Interviewer: The target is a DUF4252 domain-containing protein from Flavobacterium, possibly just one domain of it, and the binder is a 74-residue helical minibinder.

Target: MKKQIILLNFLFILISCSKKQEVRSLPSDNQEAKPFPFDNFVFTSADSLHINSIKFAKSDTIYVHKSDPYPIENAYAILKSEEREKLIKLFNGIDFTKFDSIYTEEHLYDRQAYVLGISIGDKRKKISLYGNKFPKELKIFIGSLEQINAKLKFLPTKKVLDFGDLGRLSAPPPPPPM

Starting binder: SELSEEELRRLIDEMLVELNRQYGDDDQAGDAIFYYRLAFSEIEYIPDPAERKRRLAELVAELRELAAKLKAAQ

Where do they meet?

Designer: Mainly the binder's second helix lies across target strands and loops, around D47–I51, S67–Y70, H107–A113 and the proline-rich tail, R168–M178. Every structure and outcome here is computed, with nothing measured in a lab. Each design is compared with the reference, the best one so far.

Interviewer: What does E6L/Y45L do?

Designer: Predicted affinity decreases sharply. In the starting binder, E6 in helix 1 rests on target Y70, and Y45 in helix 2 on target R168. The variant has no reliable pose, so its contacts can't explain the loss.

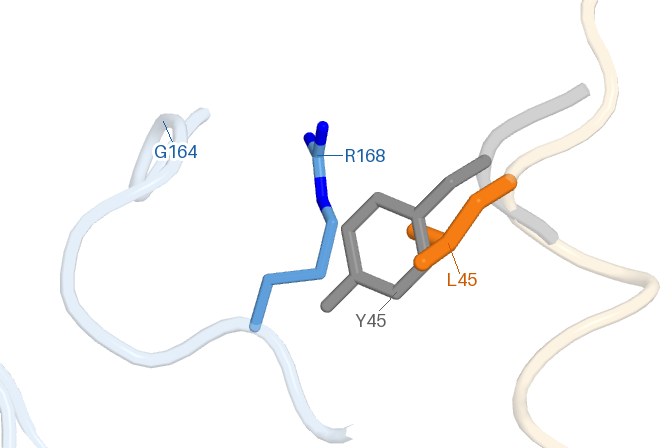
Y45L near target G164 and R168, with the old side chain gray, the new one orange and target residues blue. Each close-up shows one of several predicted models, with close polar atoms joined by dashes; the description keeps to bonds found in a majority of the models.

Interviewer: And E6N/D27W?

Designer: It is a poorer predicted binder. The shorter N6 only grazes target Y70. In helix 2, W27 keeps the backbone hydrogen bond to target R111 and adds packing on H107, but binder Y35 loses target A171, and binder E44 its hydrogen bond to target H65. Either substitution could be responsible.

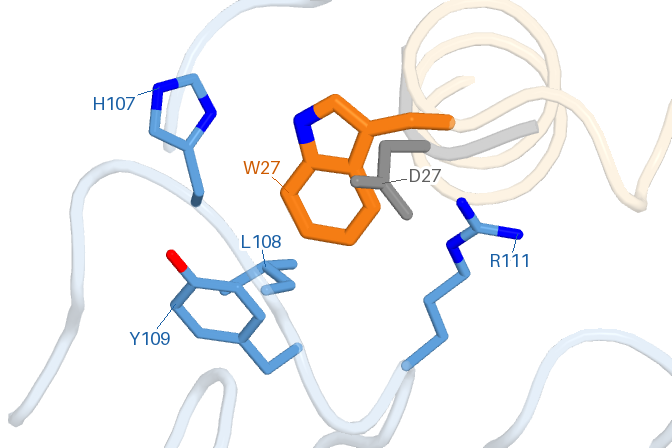
D27W with target H107, L108, Y109 and R111.

Interviewer: What about Y45F?

Designer: Predicted affinity is essentially unchanged. Phenylalanine lies against target R168 as tyrosine does, so the hydroxyl seems dispensable.

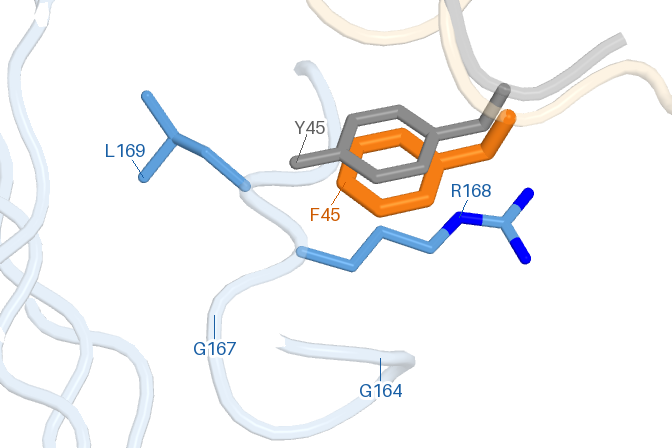
Y45F with target G164, G167, R168 and L169.

Interviewer: How does D31E/Y35G fare?

Designer: It is a much poorer predicted binder, with no dependable pose. In the reference's second helix, D31 forms a salt bridge with target R111, and Y35 lies along target A171–P175. Aromatic rings stack well on prolines, whereas glycine offers no side chain and can weaken a helix. That is a plausible cause, though D31E could contribute.

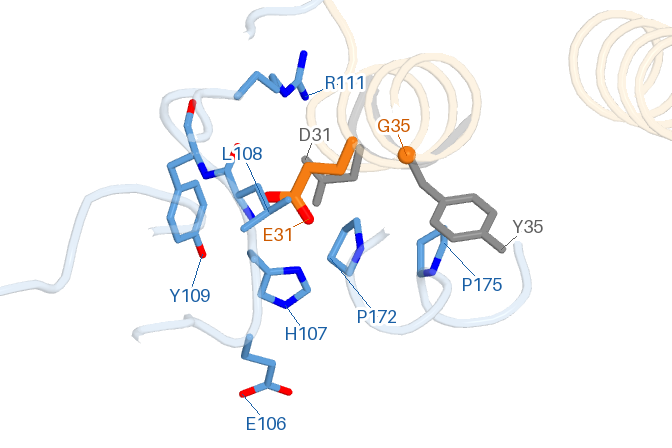
D31E/Y35G laid onto the reference pose, near target H107, L108, R111, P172 and P175.

Interviewer: And F34Q/Y35V?

Designer: Predicted affinity decreases steeply, again without a trustworthy pose. Binder F34 normally nestles among target D47, L108, R111 and Q112. Polar glutamine and short valine probably can't replace two broad aromatic surfaces, but their separate effects are unknown.

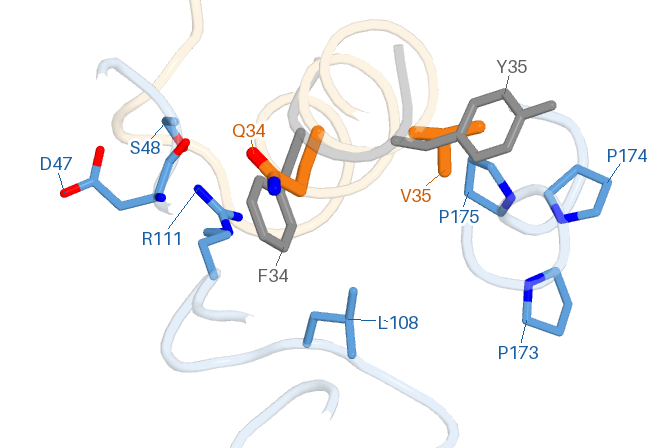
F34Q/Y35V laid onto the reference pose, near target D47, L108, R111 and P173–P175.

Interviewer: What happens with A32H/L70A?

Designer: Predicted affinity increases, and this becomes the reference. In helix 2, A32 hardly reaches target P175, while H32 packs against P175 and M178 and hydrogen-bonds to the P176 backbone. In helix 3, A70 gives up most of leucine's contact with M178. Histidine's hold on the tail may explain the gain, though the substitutions aren't separated.

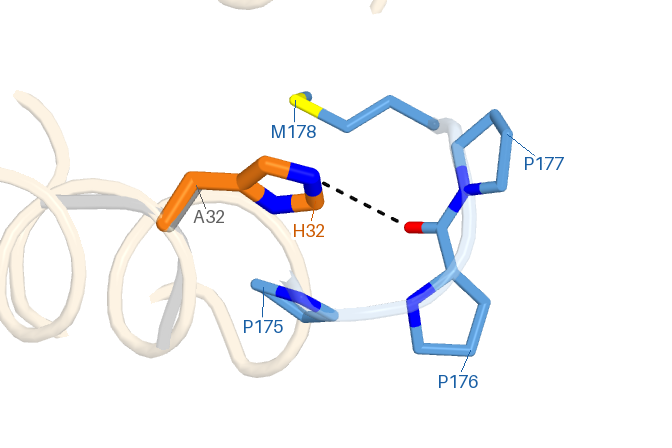
A32H with target P175–M178.

Interviewer: What does E44R do?

Designer: It makes a much better predicted binder and is carried forward. E44, in helix 2, only brushes target H65 and S67 in the reference. Arginine hydrogen-bonds to S67 and forms a salt bridge with target D68. Replacing a negative charge with a positive one beside that aspartate likely accounts for the gain.

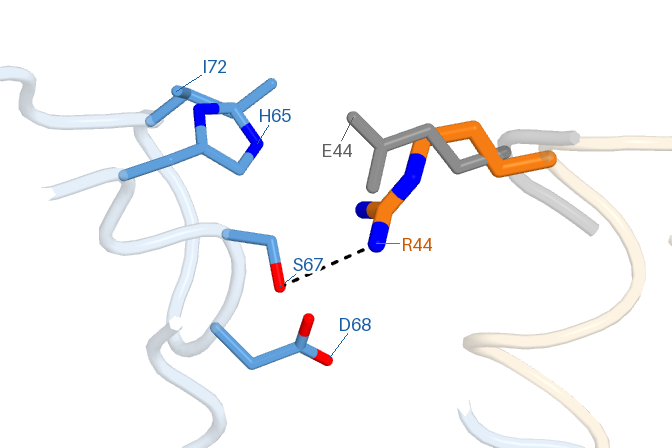
E44R with target H65, S67, D68 and I72.

Interviewer: And D26E?

Designer: Predicted affinity holds about steady, so the reference stays. This binder loop residue hydrogen-bonds to target R111 through its backbone, which either side chain allows.

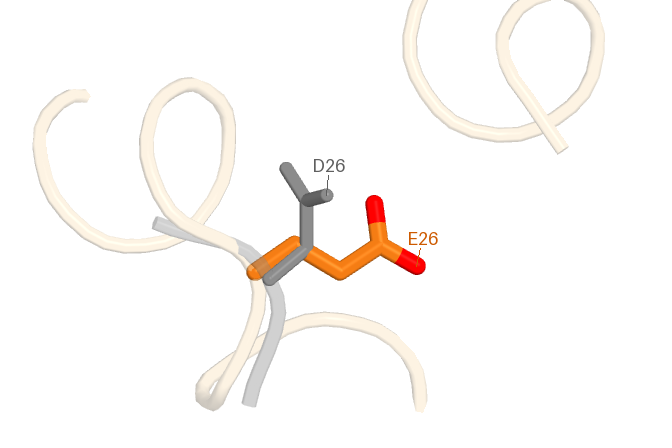
D26E, with no target residue close enough to be drawn.

Interviewer: How about H32V/R44K?

Designer: There is a large decrease in predicted affinity. V32 still touches target P175 and M178, but its side chain can't hydrogen-bond to P176. K44 keeps the positive charge yet loses both the bond to target S67 and the bridge to D68. Arginine's reach and multiple hydrogen-bond donors may matter, although both losses come together.

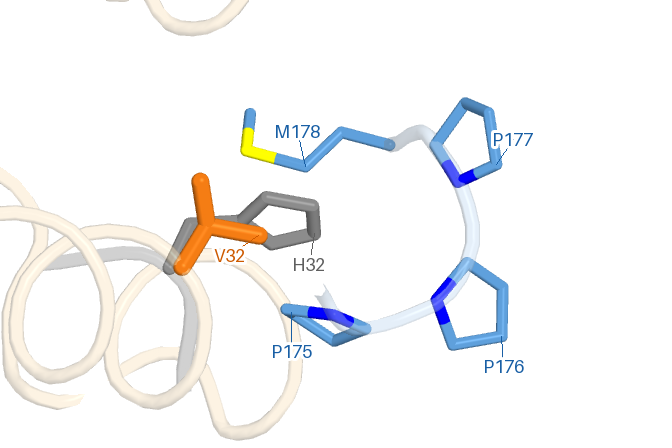
H32V with target P175–M178.

Interviewer: What comes of G24L/D31A?

Designer: Predicted affinity barely moves, and the pair isn't kept. In the binder's loop, L24 retains glycine's backbone bond to target R111. A31 loses aspartate's hydrogen bonds to target H107 and the L108 backbone, but packs on L108 and Y109. Those bonds look expendable, unless L24 compensates.

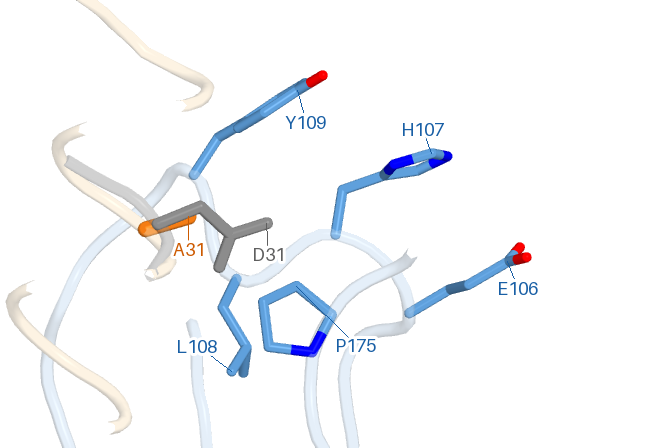
D31A with target E106–Y109 and P175.

Interviewer: And R37Q?

Designer: The design is a far poorer predicted binder. From helix 2, R37 hydrogen-bonds to the target's S48 backbone, packs on L49, I51 and D68, and forms a salt bridge with D68. Glutamine bonds to the D47 backbone and touches S48 instead. Being shorter and neutral, it apparently can't replace arginine's packing and charge pairing.

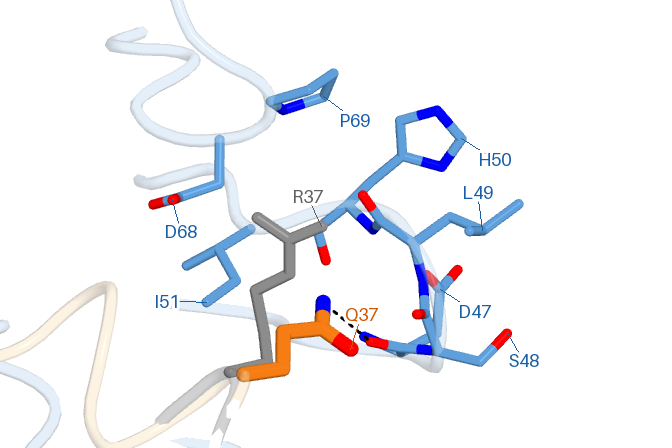
R37Q with target D47–I51, D68 and P69.

Interviewer: What does N20Y/A39L give?

Designer: A better predicted binder, which becomes the reference. In helix 1, N20 touches target L49, while Y20 covers S48 as well. In helix 2, L39 rests on target A171, which alanine scarcely reaches. Both larger side chains plausibly fill space at the interface's edges, and neither can take sole credit.

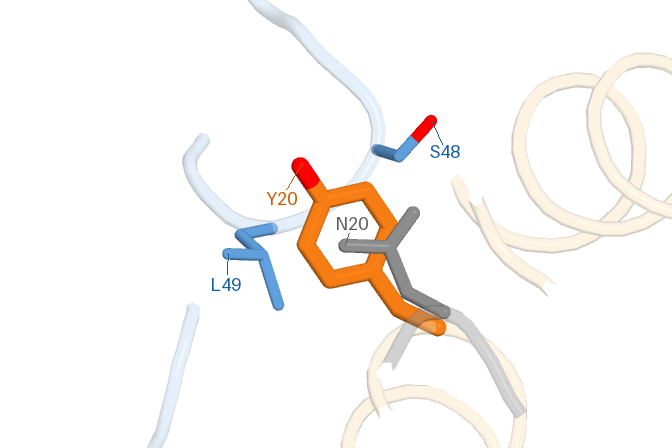
N20Y with target S48 and L49.

Interviewer: And Y45K?

Designer: Predicted affinity stays much the same, so tyrosine remains. Lysine still packs on target R168 despite their like charges, suggesting that this position doesn't need a ring.

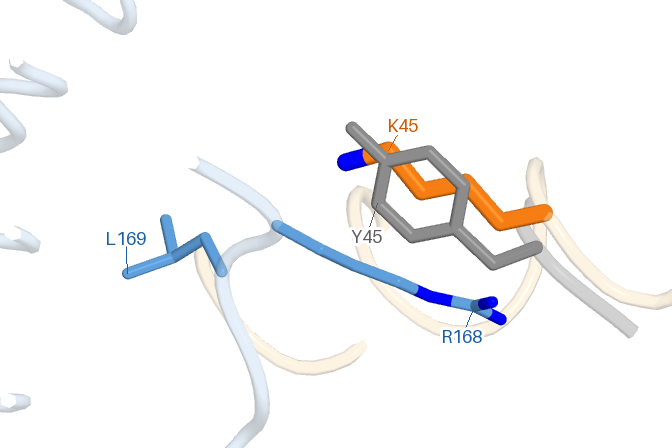
Y45K with target R168 and L169.

Interviewer: How does F40L/A70V do?

Designer: Predicted affinity decreases. Position 40, in helix 2, only skims target D68 with either side chain. V70 gains contact with target M178 as binder K69 loses it. These contacts don't clearly explain the result.

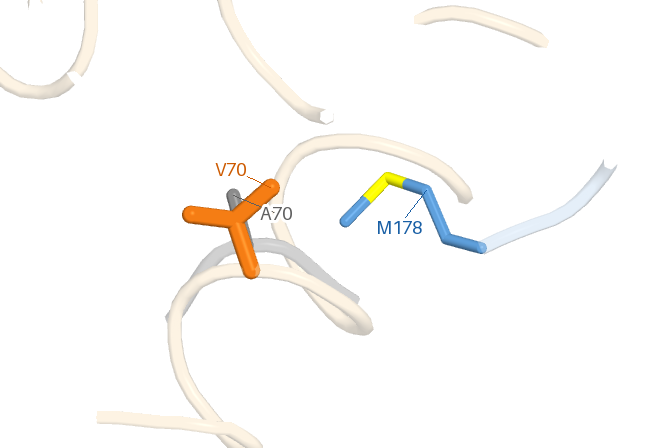
A70V with target M178.

Interviewer: What about D26E/S41D?

Designer: It is a markedly poorer predicted binder. E26 keeps its backbone bond to target R111. In helix 2, S41 barely meets target I51 and L169, whereas D41 packs on I51 and hydrogen-bonds to S67. However, it puts a negative charge beside target D68, and binder R44 loses its bridge to that residue. Since D26E alone makes little difference in an earlier reference, S41D is the likely cause.

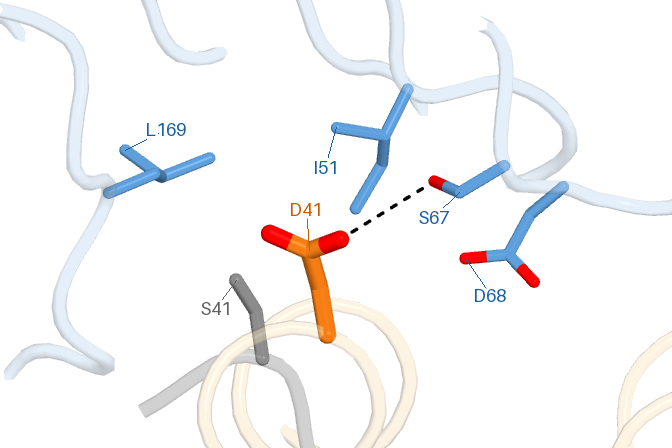
S41D with target I51, S67, D68 and L169.

Interviewer: Which design is best overall?

Designer: The one carrying N20Y/A32H/A39L/E44R/L70A. Its predicted affinity is far above the start's, and its interface is modelled with confidence.

Final binder: SELSEEELRRLIDEMLVELYRQYGDDDQAGDHIFYYRLLFSEIRYIPDPAERKRRLAELVAELRELAAKAKAAQ

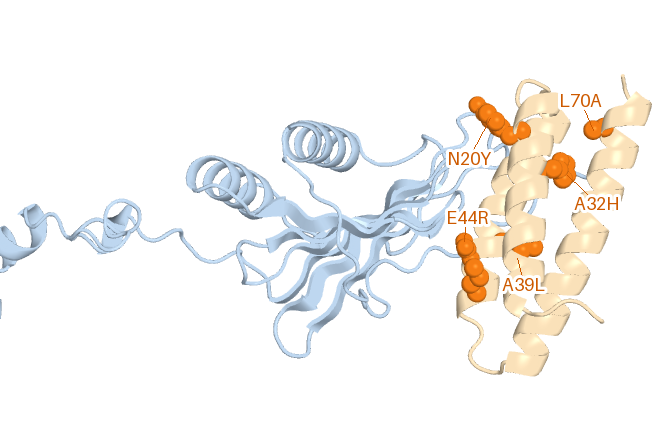
The final complex, with the target pale blue, the binder pale orange and side chains that differ from the start as orange spheres.

Interviewer: So what does this target want from a binder?

Designer: The predictions most clearly favor arginines at binder positions 37 and 44, both paired with target D68. They disfavor glutamine at 37, an acid at 44 and probably an acid at 41.

On evidence from paired substitutions, they also favor aromatic F34 against the target's L108–A113 stretch, aromatic Y35 along its prolines, and H32, which both packs on the tail and hydrogen-bonds to its backbone. Shrinking those side chains is best avoided. Y20 and L39 together add packing at the edges, and the best design has a small alanine at 70.

The binder's loop holds target R111 through backbone bonds, apparently leaving some side-chain freedom at 24 and 26. Position 31 accepts alanine alongside G24L, and 45 accepts phenylalanine or lysine, although leucine there remains suspect.